User: The target is a secreted bacterial protein with this sequence: MNRFSLPRPDARQCVAGLGFSALLLLASSANAAACRDITSVQQSADATRNTSMGGHVTQHIYGMTPPSGSSQKDKTLFKSRGNYDAAWRQYGYIDNPVACSGNSKFQVVSLEKLHMGKIDAYSCKQADGQGACTRWDTYMAKEISYGFVLKDGKWILNTLYPVPLD

The starting minibinder is: DEARAQLADYLEDLAELAKKDLKKGVRIRKRLKNNFVREDFGISEEEFDSAFESVFRDAGFSDDVIEAFLKR

The predicted pose of the binder on its target:
């Protein structure tokens, strides 16, 4: 099958216009959109809408109920909805956001690159019957992981969590 | 199916991360395994580990490194 021409817009230099123009348009369209710019991803990033769109972010937010059949136990949590919201908001400004192609993508970003101050996170040790965390260790997060999946033909924010230290 | 295709792509991203920072790769693998196995995606631990081995082998990791991941 064809390889796409990487380095040059094209080839015949500037001559073989028609063929290379069509090829350049196809190469241009071959670039996947950044996950964060996809409308369904932006919509699913709202923690109150995420579960109904198929995501799992509420299993990582202290004070929210995880999706049915899921639990916050043994997961890392943002201390608050506000810290979760800030992590998503600041992701909007990083350089080189991952492009959504294939069936899933994830990206890990430091708090420094997110321009976030120190944030405490929870490492959940126990959960109640609804899966909500009842006992935890507190740690200082250094990085956030952003996970995207293609769900029923639409990209969504599947998960967003403070990366565990160990 | 959809879950298995998603797992394969996440594992490819993990392999790229692990090439840059092996210790971080180990920590993220633990999270991914917990999410796919414990979140009832219908993927067993054996299936997860088999997919992990396949992707990491294709990415160029040695069998010794892969085995070290599996022991953690």

Reply: All structures and outcomes here come from computational prediction, not from an assay.

User: What's the binding outcome of I28Y+E39I in the binder?

Reply: A large predicted reduction, with no reliable pose. On the binder's second helix, I28 originally packs against target F106 and V163, while E39 hydrogen-bonds to target S70 and pairs with K75. Tyrosine may crowd the first site, and isoleucine cannot make the polar contacts of the second. Either could be responsible.

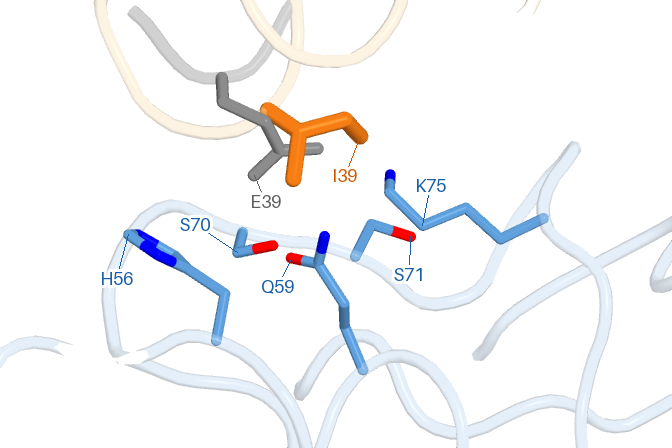
E39I laid onto the earlier pose near target S70 and K75, with the old side chain gray, the new one orange and target residues blue. Each close-up shows one of several predicted models, with close polar atoms joined by dashes; the text goes by what most predictions agree on, which may be fewer bonds.

User: Suppose R31H+E39R were introduced. What would happen to binding?

Reply: Probably little change. H31 gives up arginine's contacts with target D74 and K75, keeps Y161 and adds P164. R39 loses the bonds to target S70 and K75, only grazing G69. Either those contacts matter little here or the substitutions offset each other. The starting design remains the incumbent.

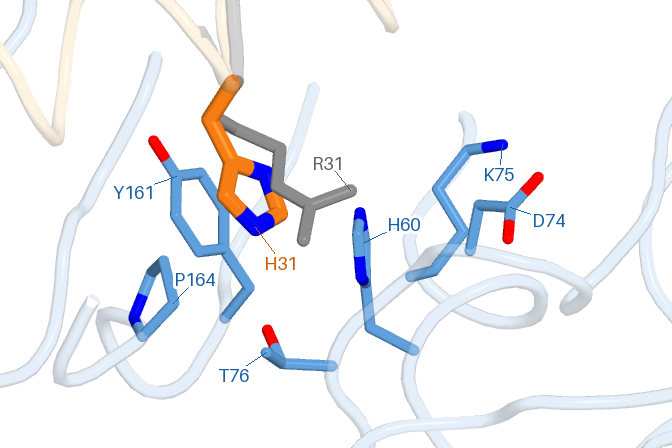
R31H with target D74, K75, Y161 and P164.

User: Assess whether L17I+E39K damages binding.

Reply: It does; predicted binding suffers badly, and the mutant cannot be placed with confidence. L17, on the first helix, normally rests on target F106 and V108, where isoleucine's different branching may fit poorly. Lysine brings a positive charge near target K75, but arginine did so without overall harm, so charge alone is a doubtful explanation.

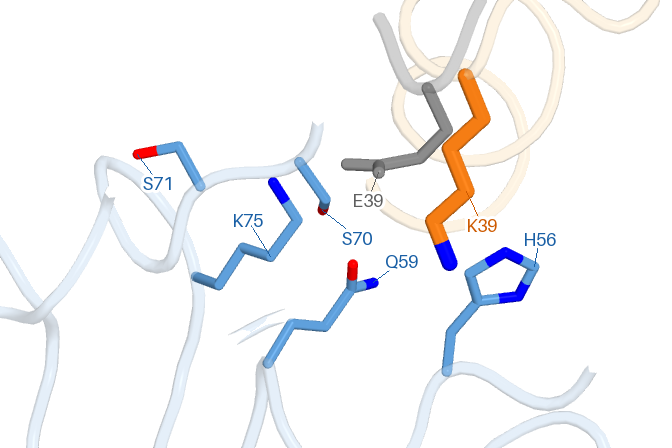
E39K with target S70, S71 and K75.

User: How would Q6Y+E39D change the interaction?

Reply: It is predicted to strengthen it greatly. Y6, on the first helix, keeps glutamine's contacts with target N103, S104, V149 and L150, and adds packing on L150. The shorter D39 retains the salt bridge to target K75 and packs against S70 instead of hydrogen-bonding to it. Credit cannot be divided, but both carry forward in the new incumbent.

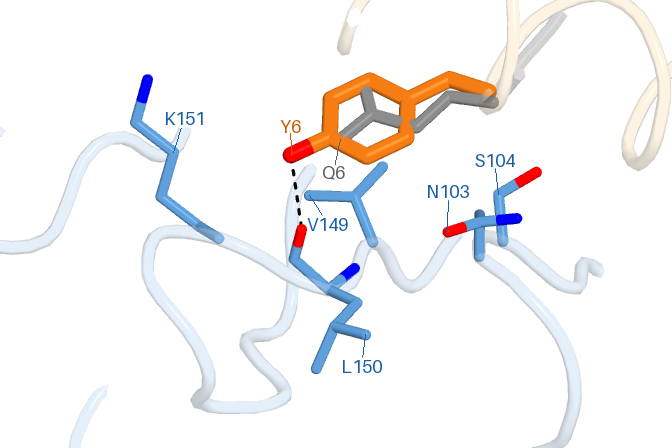
Q6Y with target N103, S104, V149 and L150.

User: What's the outcome of L14M?

Reply: A large reduction in predicted binding. M14 packs on target F106 as leucine did, but binder L17 loses target V108 and binder L32 loses F106. The longer, more flexible methionine may unsettle this hydrophobic cluster.

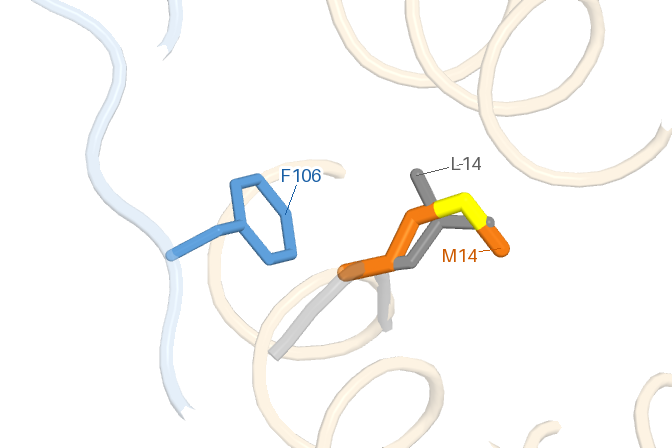
L14M with target F106.

User: Suppose D39R were introduced. What then?

Reply: Binding would probably weaken sharply. Arginine abandons target S70 and K75 and merely brushes Q59, while binder D40 loses target H56. Since arginine was tolerated in place of glutamate alongside R31H, the cost seems tied to losing the short aspartate's fit in this incumbent.

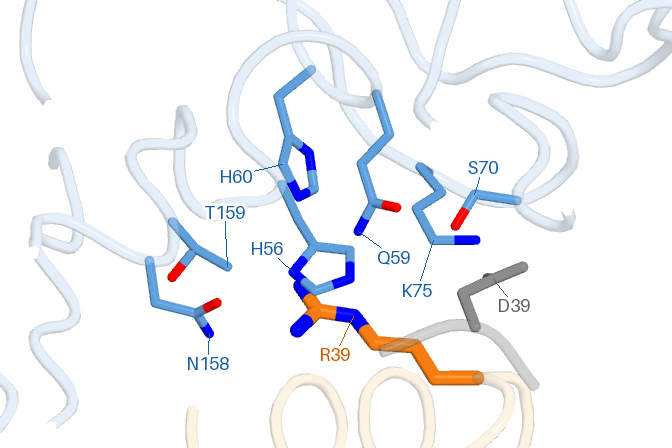
D39R with target H56, Q59, S70 and K75.

User: Assess whether I28W damages binding.

Reply: It does; modelled binding suffers severely, and no trustworthy pose emerges. I28 nestles among target F106, V108 and V163. With the earlier tyrosine mutant, this suggests too little room for an aromatic ring.

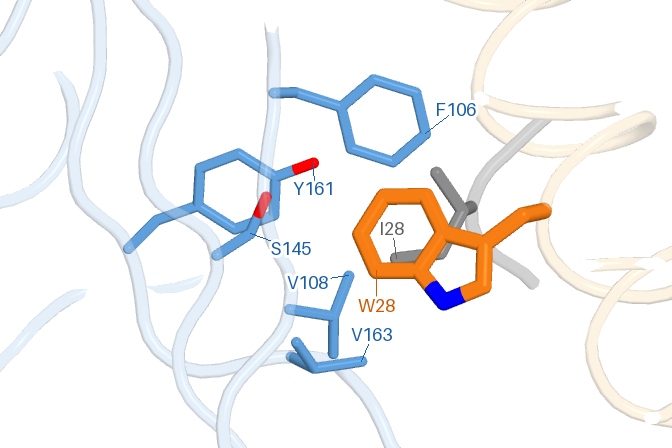
I28W with target F106, V108 and V163.

User: How would Y6F+Y10W change the interaction?

Reply: It would likely weaken it greatly. F6 keeps its packing but, lacking a hydroxyl, loses the hydrogen bond to target L150's backbone. W10 retains tyrosine's contacts with target S104, K105, F106 and F148 and adds G147, V149 and N158, while binder L32 loses F106. The missing hydroxyl or the bulkier ring could outweigh those additions.

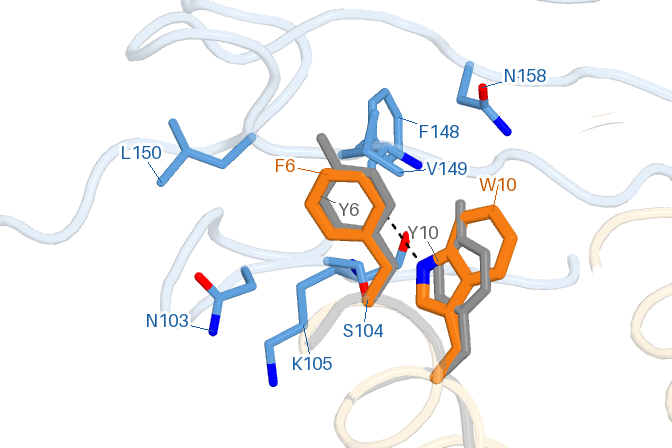
Y6F+Y10W with target S104, K105, F148, V149 and L150.

User: What's the binding outcome of D39N?

Reply: A large predicted reduction. Asparagine is about aspartate's size but neutral, so the salt bridge to target K75 becomes a hydrogen bond, and packing on S70 disappears. This points to the negative charge mattering in the incumbent.

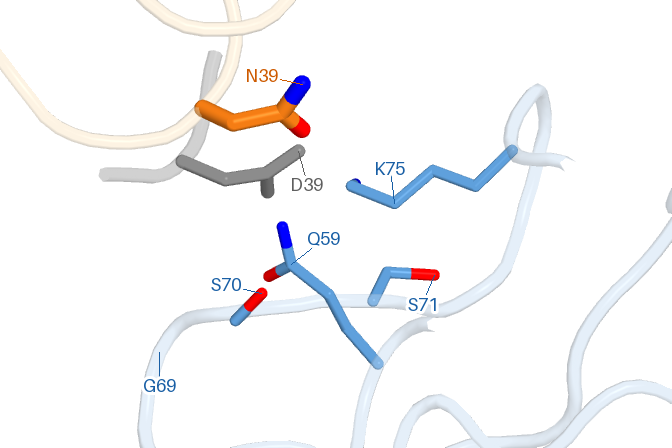
D39N with target S70 and K75.

User: Suppose the binder carried E2Y+D39T. What would happen?

Reply: Binding would probably fall steeply, and the pose becomes uncertain. Both substitutions remove an acid paired with a target lysine: E2, at the start of the first helix, with K151, and D39 with K75. The D39N result suggests the second loss could suffice, leaving E2's importance unresolved.

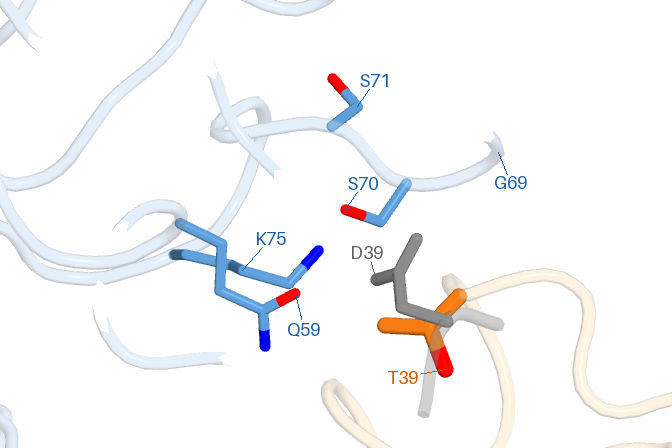
D39T with target S70, S71 and K75.

User: Assess whether R27K+N35Y damages binding.

Reply: It does; predicted binding suffers greatly. On the second helix, K27 keeps the salt bridge to target E143 but loses arginine's hydrogen bond to the P164 backbone. Y35 hydrogen-bonds to target N158, where asparagine made only glancing contacts, and binder L17 loses target V108. Lysine's more limited bonding or tyrosine's bulk might be the cause.

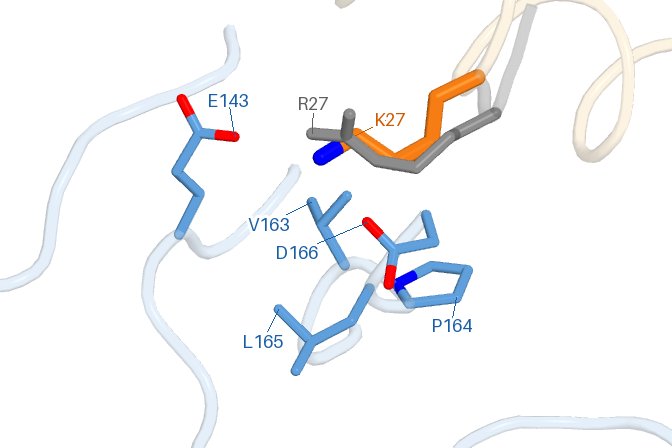
R27K with target E143, V163, P164 and L165.

User: How would Y6M+D40G change the interaction?

Reply: It is expected to weaken it substantially. M6 still touches target S104 and V149 but loses N103 and L150. G40, late in the second helix, gives up aspartate's packing on target H56 and hydrogen bonds to Q59 and N158. This mutant cannot separate the two losses.

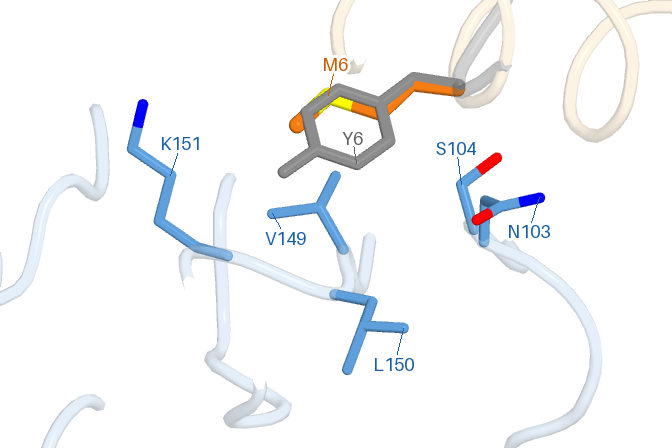
Y6M with target N103, S104, V149 and L150.

User: What's the outcome of Y6P?

Reply: A large drop in computed binding. Proline keeps target N103, V149 and the backbone bond to S104 but loses L150, and binder E2's salt bridge to target K151 goes too. Proline may also distort the helix. Like phenylalanine and methionine, it cannot donate a side-chain hydrogen bond to L150.

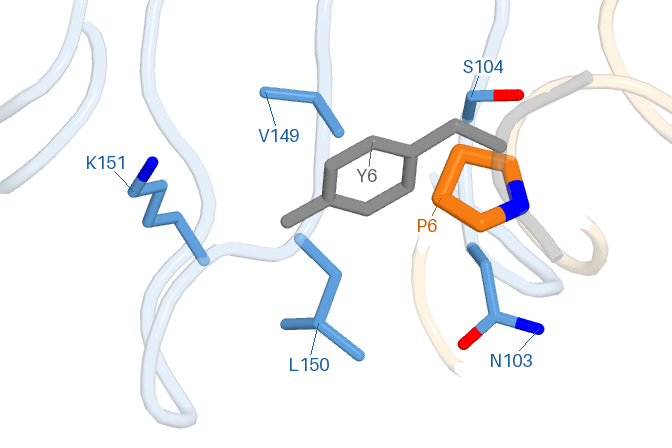
Y6P with target N103, S104, V149 and L150.

User: Suppose D9G were introduced. What would happen to binding?

Reply: It would likely improve markedly. D9, on the first helix, hydrogen-bonds to target N103 and S104, whereas glycine only skims S104. The contacts don't explain the gain; perhaps holding a charged side chain there costs more than its bonds repay. This mutant becomes the incumbent.

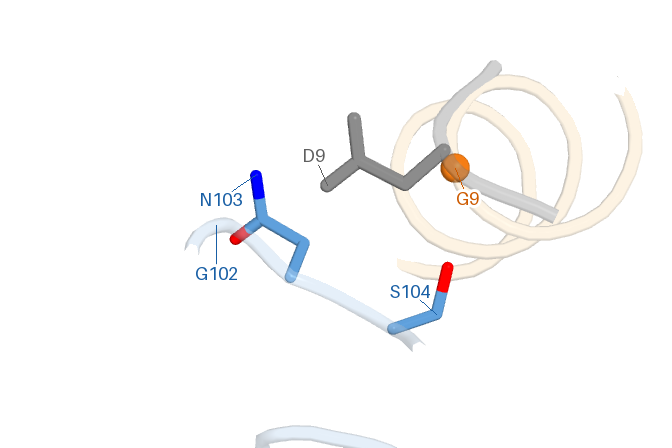
D9G with target G102, N103 and S104.

User: Assess whether Y10D+D13Y damages binding.

Reply: It does; predicted binding suffers heavily, with no dependable pose. In the incumbent, Y10 lies across target S104 to F106 and G147 to V149, while D13 pairs with target K105 and hydrogen-bonds to F106's backbone. The swap removes both a broad aromatic surface and a well-placed charge, and either may be critical.

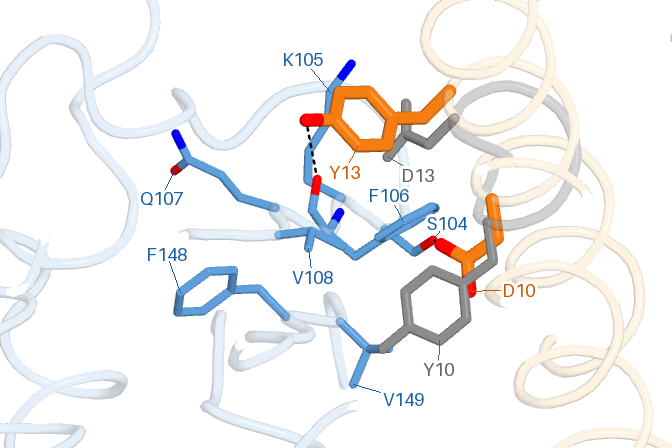
Y10D+D13Y with target K105, F106, F148 and V149.

User: How would K24L+R31T change the interaction?

Reply: It is predicted to strengthen it. L24, on the second helix, trades a salt bridge with target E143 for packing on V108, which binder L17 stops touching. T31 keeps target Y161 but releases D74 and P164. Leucine plausibly suits the hydrophobic patch, though neither substitution is isolated. Both enter the incumbent.

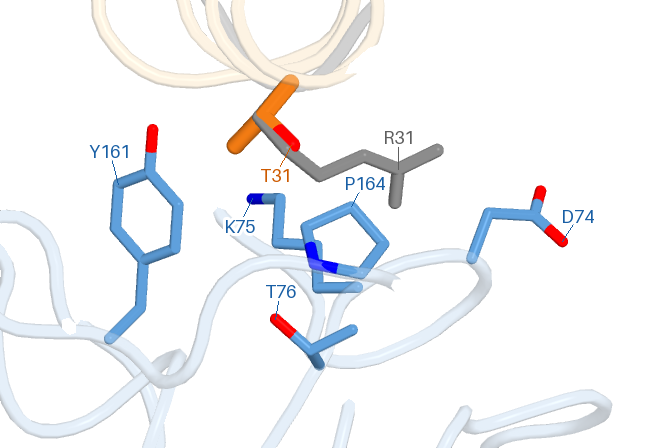
R31T with target D74, Y161 and P164.

User: What's the binding outcome of N34S+D40G?

Reply: No meaningful predicted shift, so the incumbent stays. S34 hydrogen-bonds to target K75 in place of asparagine's bond to the D74 backbone. G40 sheds contacts with target H56, Q59, S70 and K75. D40 therefore looks dispensable here, which hints that Y6M drove the earlier Y6M+D40G loss, although the backgrounds differ.

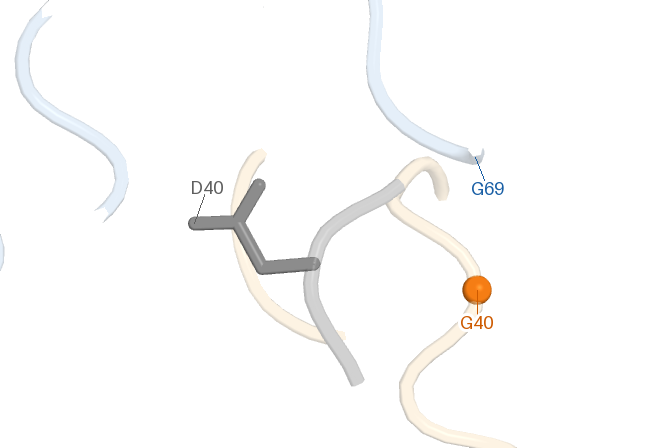
D40G near target G69, with the old binder laid onto the new pose.

User: Which design is best overall, and what does this target want?

Reply: The best carries Q6Y+D9G+K24L+R31T+E39D. It has a confidently modelled interface and far better predicted binding than the start: DEARAYLAGYLEDLAELAKKDLKLGVRIRKTLKNNFVRDDFGISEEEFDSAFESVFRDAGFSDDVIEAFLKR

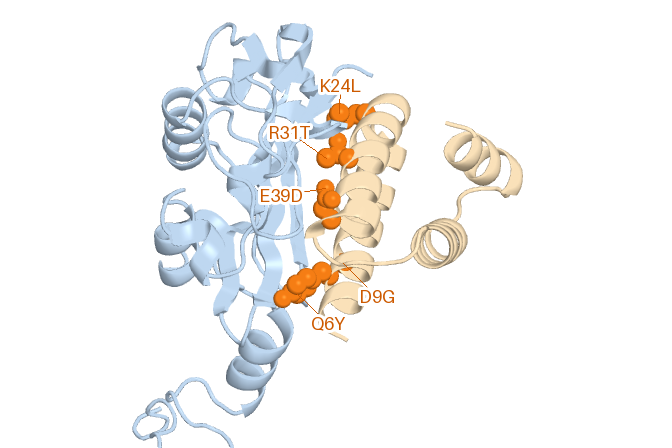
The final complex, with the target pale blue, the binder pale orange and the changed side chains as orange spheres.

The predictions favor compact aliphatic side chains over target F106, V108 and V163: binder L14, L17 and I28, probably joined by L24. Methionine at 14 and aromatic rings at 28 are best avoided.

On the first helix, they favor tyrosine at 6, which both packs and hydrogen-bonds to target L150's backbone, and glycine over aspartate at 9. Y10 and D13 are worth keeping against target S104 to F106, though they change only in paired substitutions.

On the second helix, they favor aspartate at 39 facing target K75, where a neutral or positive replacement costs the improved design heavily. R27 appears well suited to target E143 and the nearby backbone, on less direct evidence, while binder positions 31, 34 and 40 seem to accept smaller residues. Extra contacts alone are a poor guide: the predictions favor side chains whose size and chemistry fit their site.